The starting design is an 89-residue minibinder set against a bacterial transcriptional regulator of the GntR family.

Target: MKLIISNVSGIPIYEQIKQQIKSAIMSGDLQKGETLPSLRTLAKELKISVLTVTRAYTELEQEGFVKNIQGRGCFVLDQGSELLKEQLICKIENNLLEAINTARVANISKEDLHNLLNILMEEK

Starting design: GYTYRVYAREEPSDDPNGLLVKFNVERDDGPKKPYYMELDEEEEFDEERLYNDLSEMLRYDFGDITEDEIRELFRRVMEIYREFEEARQ

A model of the two together, with the target as the first chain:
Amino acid sequence: MKLIISNVSGIPIYEQIKQQIKSAIMSGDLQKGETLPSLRTLAKELKISVLTVTRAYTELEQEGFVKNIQGRGCFVLDQGSELLKEQLICKIENNLLEAINTARVANISKEDLHNLLNILMEEK
Amino acid sequence: GYTYRVYAREEPSDDPNGLLVKFNVERDDGPKKPYYMELDEEEEFDEERLYNDLSEMLRYDFGDITEDEIRELFRRVMEIYREFEEARQ
Repeated sequence: MKLIISNVSGIPIYEQIKQQIKSAIMSGDLQKGETLPSLRTLAKELKISVLTVTRAYTELEQEGFVKNIQGRGCFVLDQGSELLKEQLICKIENNLLEAINTARVANISKEDLHNLLNILMEEK
Repeated sequence: GYTYRVYAREEPSDDPNGLLVKFNVERDDGPKKPYYMELDEEEEFDEERLYNDLSEMLRYDFGDITEDEIRELFRRVMEIYREFEEARQ
């Protein structure tokens, strides 16, 4: 697992770690039951304190994405990717509602909106 | 401004030679905020990095904490950690 930390992003380092681990769970780079790197290993790789890594792992556990088992490590939970997927689906829905409202104001038809979506998805 | 209390205890480390200390920081009658510290005995640690990391977390956890309060908390945390190190020797 490769993490990239930015000191200029304005986002706390421990939050950056959390978001990238969540992304790895969603992408399948971290599978259910897989262990995260040890606190010391990750801290050394990222050149940050164990303090920062511990904060990130503890918050991931509180949010239900991982489970820390003393003496055995920190494991990706069975429901972690599904929980993250549910959160992302809600965000997608909210963004689409905003787009639909804007389309109504601009008199953009459902068909035109579908065409726009297709174009945007193909640019990536 | 505020009164900060620090509680500390050694925790089991996955490294049999490691020293892991859990610090609980309490502001006035507020909730305790945990901070886990393990310094590498075989490598020189970067105290400035540790200070910056702790400072970031304290500002997030306590909002309006001042630089002087952070420096005092860091001094106390480091002093306590060194006491745990000496007790192991």

The binder's first helix lies along the target's K47 to R55 stretch and reaches I13 and Y14. Its third strand rests on target L51 and T54, and its acidic D15, E38 and D40 gather around target R40. Every structure and binding effect here comes from computer prediction, with no laboratory test behind it.

## Trial 1: R49Q+L54P

In the binder's helix, R49 touches target K47 and I48, and L54 rests on target L51. Does R49Q+L54P make a better, worse or equivalent binder? A far worse one, by prediction.

The model finds no reliable placement for the binder. Proline interrupts helical hydrogen bonding and is the natural suspect, though the swaps come together.

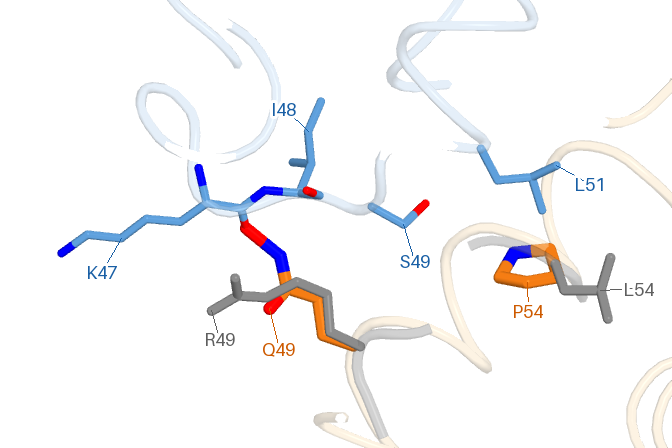
R49Q+L54P beside target K47, I48, S49 and L51, with old side chains gray, new ones orange and target residues blue. Only one of the repeated predictions is pictured each time, with dashes for its possible hydrogen bonds; some don't hold up in repeat predictions, and the text doesn't count them.

## Trial 2: P34A

P34, in the binder's third strand, has no lasting contact with the target. How does P34A affect the favourability of binding? It is predicted to go up, and this becomes the working design.

A34 makes no lasting contact either. Elsewhere, binder S13 gains a backbone hydrogen bond with target G71 and binder D14 meets target L39, while D15 loses its salt bridge. Removing proline may let the strand settle differently, an indirect effect at most.

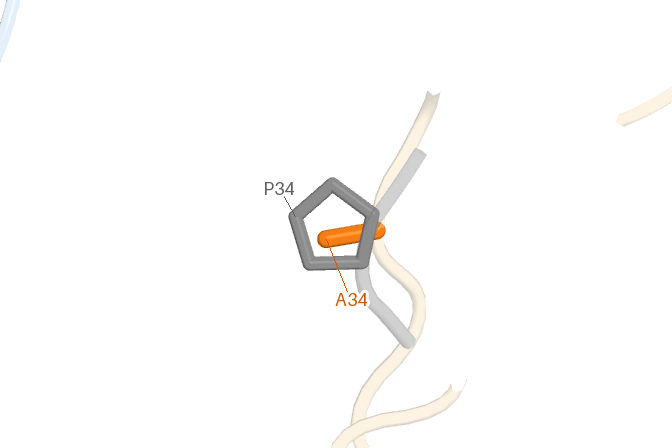
P34A, with no target residue near enough to draw.

## Trial 3: L20K+Y36H

On the binder's strands, L20 lies against target L39 and Y36 against target T54. If L20K+Y36H were the only difference, would binding stay the same? Yes, about the same in the model, so the working design stands.

H36 still covers T54, suggesting that a smaller ring can serve. K20 leaves L39 and the bond to target G71 goes, but binder E56 gains a hydrogen bond to target I13's backbone, perhaps compensating.

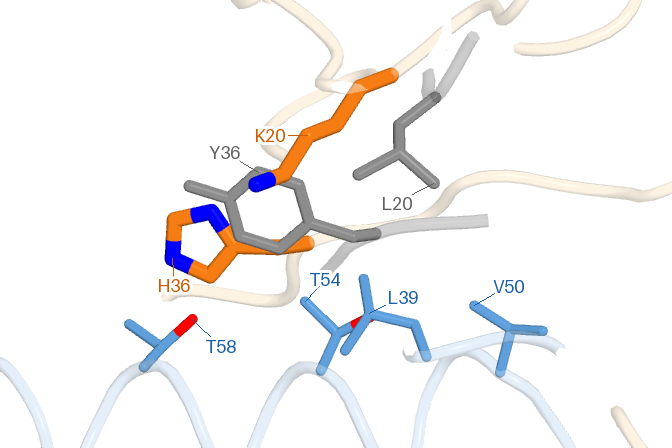
L20K+Y36H with target L39, V50, T54 and T58.

## Trial 4: D40Y+R49W

Binder D40, in a loop, now only grazes target R40, while R49 leans on target K47 and I48. What is the likely effect of D40Y+R49W? No real change is expected, and neither swap is kept.

Y40 lies against target R40 and V50, and W49 holds on to K47 alone. Target R40 trades its salt bridge from binder E38 to D15. These gains and losses may cancel.

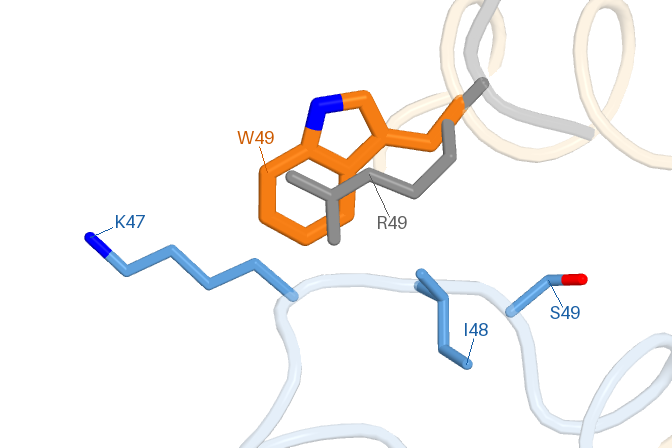
R49W beside target K47, I48 and S49.

## Trial 5: D14F+M57Q

The binder's loop residue D14 touches target S38 and L39, and its helical M57 touches target Y14, L51, T52 and R55. Is D14F+M57Q better, worse or equivalent? Better, by prediction, and both swaps join the working design.

F14 sits against target L39 and N68, its backbone hydrogen-bonding with target G71, R72 and G73. Binder D15 settles onto target S38 and L39. Q57 keeps Y14 and hydrogen-bonds to T52 and R55. A ring plausibly suits the leucine surface, and an amide the polar pair, but the credit cannot be divided.

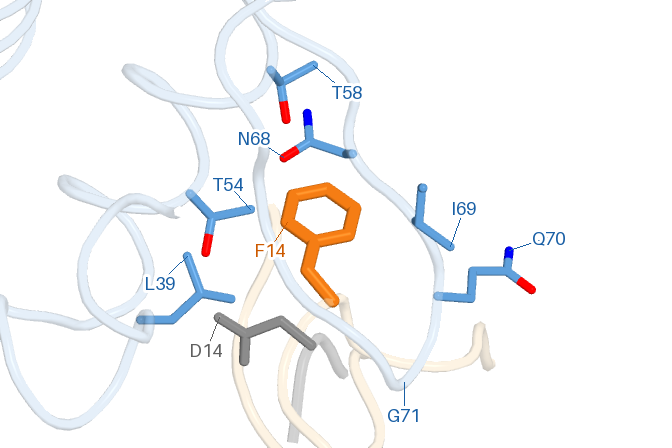
D14F among target L39, T54, T58, N68, I69, Q70 and G71.

## Trial 6: R49Q+E56N

Binder R49 hydrogen-bonds to target K47's backbone and lies along K47 and I48. Farther along the helix, E56 touches target P12. What does R49Q+E56N do to the favourability of binding? The computed favourability falls, and the pair is dropped.

Q49 keeps the hydrogen bond and I48, but N56 loses P12. The binder's F14 loop also shifts, giving up backbone bonds to target G71 and R72. Either loss could contribute.

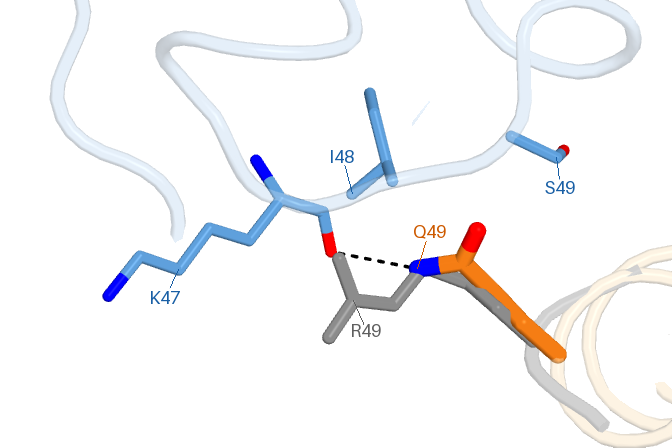
R49Q near target K47, I48 and S49.

## Trial 7: D15N+L39W

Binder D15 touches target S38 and L39 and hydrogen-bonds to the backbone of L39 and R40. The binder's own L39, in another loop, just brushes target R40. With only D15N+L39W changed, would binding hold? No, it is predicted to fall sharply.

Neither new residue stays in contact, and the binder's backbone bonds to target G71 vanish. Aspartate's charge may suit those backbone NH groups better than a neutral amide, though the bulky tryptophan could also be responsible.

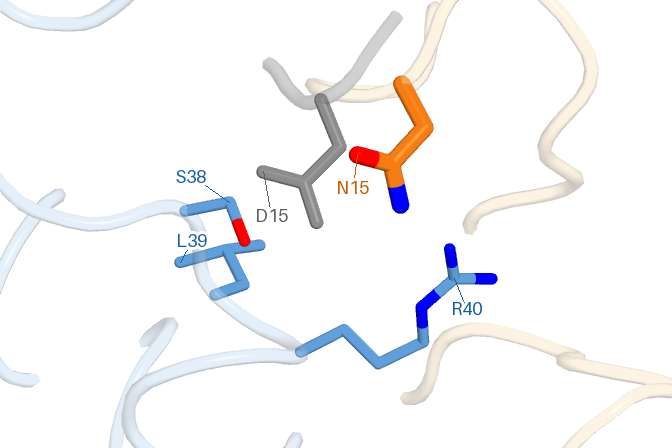
D15N beside target S38, L39 and R40.

## Trial 8: L54N+D61E

On the binder's helix, L54 meets target L51 and D61 forms a salt bridge with target R55. What should we expect from L54N+D61E? A large predicted loss in binding.

No dependable bound arrangement emerges. Glutamate preserves the charge, whereas asparagine puts a polar group against a leucine, so L54N seems the likelier cause. Both replacements of L54 accompany this failure, though neither is tested alone.

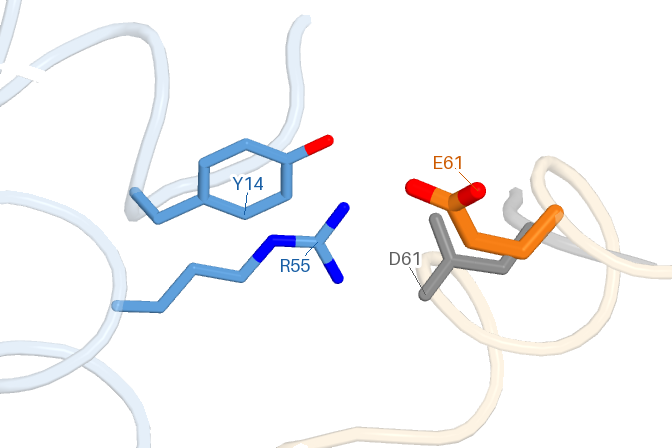
D61E near target Y14 and R55, with the variant laid onto the earlier design's pose.

## Trial 9: P12L+D61S

Binder P12, in the first strand, touches target Q70, and D61 pairs with target R55. Is P12L+D61S an improvement, a setback or a draw? The model predicts a large setback.

L12 still meets Q70, but S61, short and uncharged, scarcely reaches R55. The missing salt bridge is the visible explanation, although proline's stiffness might also matter to the adjoining loop.

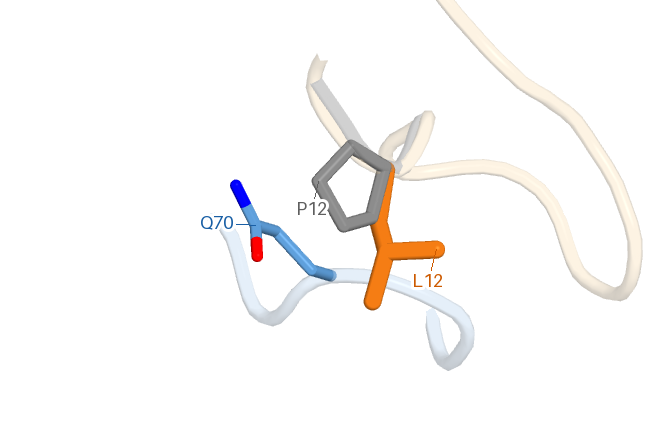
P12L next to target Q70.

## Trial 10: D53R

From the binder's helix, D53 hydrogen-bonds to target S49, including its backbone, and to T52. How does binding respond to D53R? It becomes far less favourable in the model.

R53 touches target I13 instead. Its predecessor's hydrogen bonds are gone, as is binder Q57's bond to T52. This site offers hydroxyls and backbone NH, which probably want an acceptor, and arginine is a bulky donor.

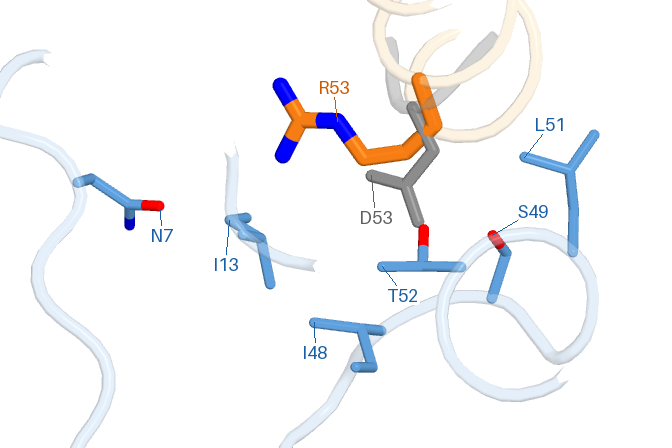
D53R among target N7, I13, I48, S49, L51 and T52.

## Trial 11: M37L

Binder M37, in the third strand, makes only glancing contact with target L51. Would M37L alone leave binding as it is? Yes, the prediction hardly moves, and M37 stays.

L37 is just as peripheral. Exchanging similarly sized hydrophobic side chains here apparently changes little that the target can feel.

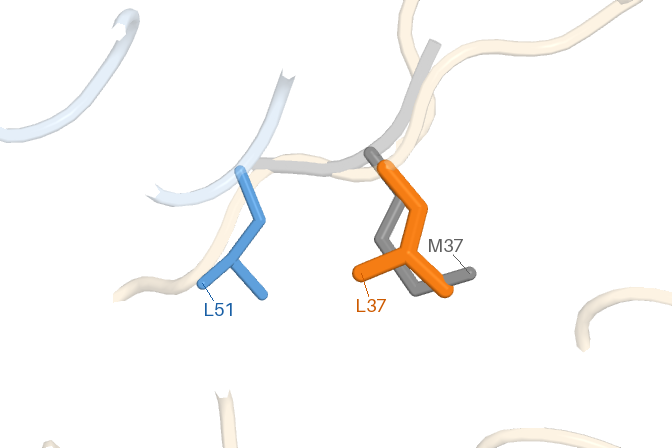
M37L near target L51.

## Trial 12: P16S+E56K

The binder's loop residue P16 skims target G71, and E56 rests on target P12. What is the likely effect of P16S+E56K? A loss of predicted binding, so both are discarded.

S16 remains marginal, while K56 leaves P12 and only brushes target N7. Binder Y60 loses target Y14, and the loop loses backbone bonds to target G71 and R72. A looser loop or the lost P12 contact could explain it.

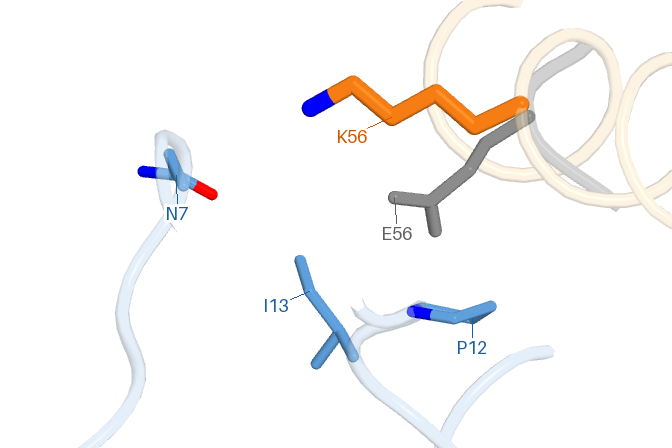
E56K with target N7, P12 and I13.

## Trial 13: F14R+M37R

Binder F14 touches target L39 and N68 and pairs its backbone with the G71 to G73 turn, while M37 is at the fringe of target L51. Is F14R+M37R better, worse or equivalent? Far worse, as modelled.

R14 keeps L39 and N68, adding a hydrogen bond to target T58 and a salt bridge with target E61, yet the backbone pairing disappears. R37 has no lasting contact, and binder L54 leaves L51. The new polar contacts apparently cannot offset these losses, whichever swap causes them.

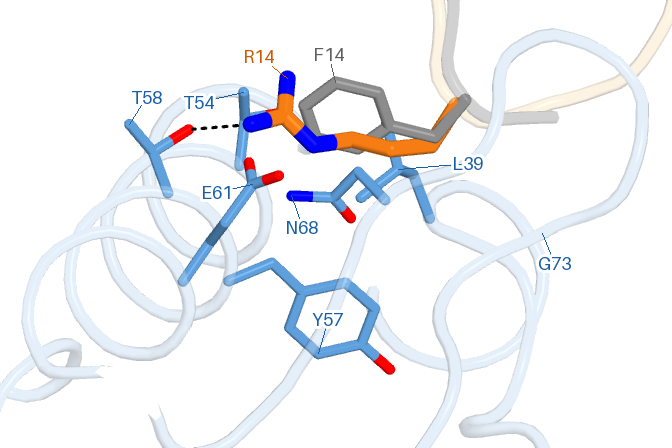
F14R among target L39, T54, Y57, T58, E61, N68 and G73.

## Trial 14: E38I

Binder E38, in the third strand, forms a salt bridge with target R40 and touches V50. How does E38I affect the favourability of binding? It is essentially unaffected in the prediction, and the swap is not kept.

I38 retains V50 without the bridge. Binder F14 gains target Y57 as L54 loses target L51. The charge seems dispensable, perhaps because isoleucine suits both a strand and a neighbouring valine.

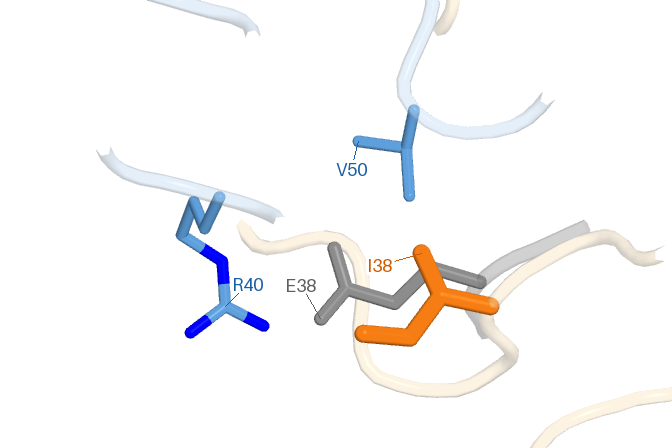
E38I beside target R40 and V50.

## Trial 15: R49Y

Binder R49 lies along target K47 and I48, hydrogen-bonding to K47's backbone. If R49Y were the only difference, would binding remain the same? No, computed binding drops steeply.

Y49 makes no lasting contact, and the F14 loop loses backbone bonds to target G71 and R72. Ring size alone cannot explain this, since tryptophan was tolerated alongside D40Y in an earlier working design. Tryptophan still touched K47, so losing hold of this patch may be what matters.

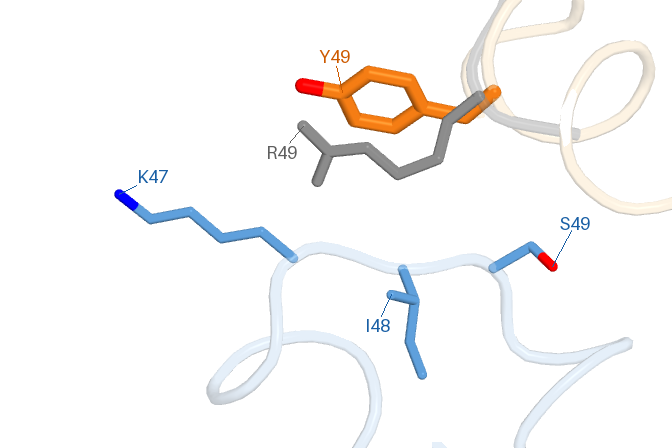
R49Y near target K47, I48 and S49.

## Trial 16: E38D+D53E

Binder E38 meets target R40 and V50, and D53 hydrogen-bonds to target S49 and T52. What is the likely effect of E38D+D53E? A predicted gain, and both enter the working design.

D38 preserves its contacts. E53 keeps the hydrogen bonds and also reaches target I48, while binder F14, Y35 and Q57 gain packing on target Y57, L51 and R55 respectively. The longer acid may seat the helix better, though neither swap is isolated.

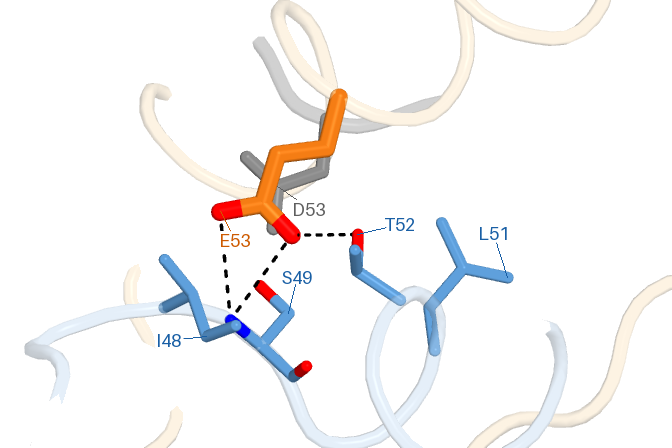
D53E among target I48, S49, L51 and T52.

## Trial 17: E56V

Binder E56 rests on target P12 and now hydrogen-bonds to I13's backbone. Does E56V make a better, worse or equivalent binder? An equivalent one, by prediction, so E56 stays.

V56 keeps P12, although the I13 bond and binder Q57's bond to target T52 go. Asparagine and lysine both left P12 in pairs that fared worse, hinting that covering this proline matters more than charge.

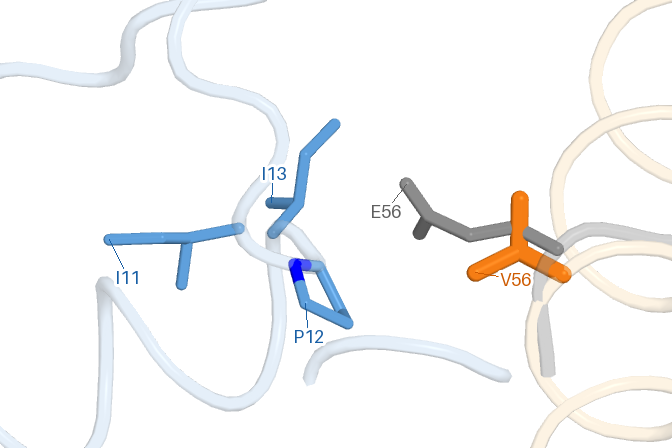
E56V beside target I11, P12 and I13.

## What this target wants

The best design carries D14F+P34A+E38D+D53E+M57Q. Its predicted binding is far better than the start's, and its interface is modelled with confidence.

Final design: GYTYRVYAREEPSFDPNGLLVKFNVERDDGPKKAYYMDLDEEEEFDEERLYNELSEQLRYDFGDITEDEIRELFRRVMEIYREFEEARQ

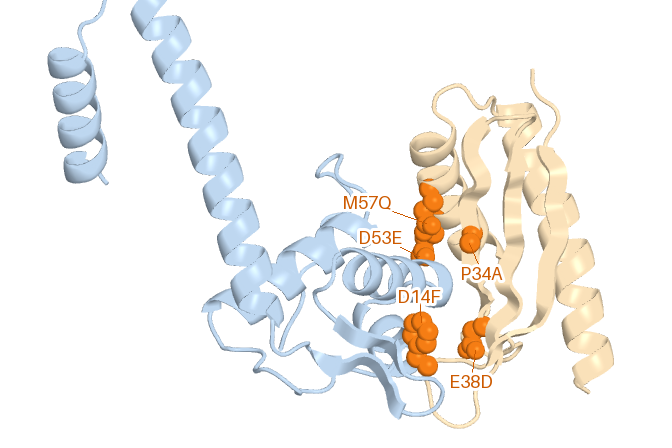
The final complex, with the target pale blue, the binder pale orange and the changed side chains as orange spheres.

Along the binder's helix, the predictions favor an acid at 53 for target S49 and T52, and arginine at 49 for K47 and I48. With less certainty, because the swaps are paired, they favor leucine at 54 against target L51, glutamine at 57 for T52 and R55, and aspartate at 61 for R55. Position 56 appears to need a side chain that covers target P12.

In the binder's loop, they favor phenylalanine at 14 against target L39, Y57 and N68, with its backbone paired to the G71 to G73 turn, and aspartate at 15 facing the backbone of L39 and R40. Alanine is preferred to proline at binder position 34, while 37 accepts leucine and 38 need not be charged.

The clearest things to avoid are arginine at 53 and tyrosine at 49, each predicted to be very costly by itself. The paired swaps also caution against proline or asparagine at 54, removing the acid at 15 or 61, and giving up the loop's backbone pairing for new side-chain contacts.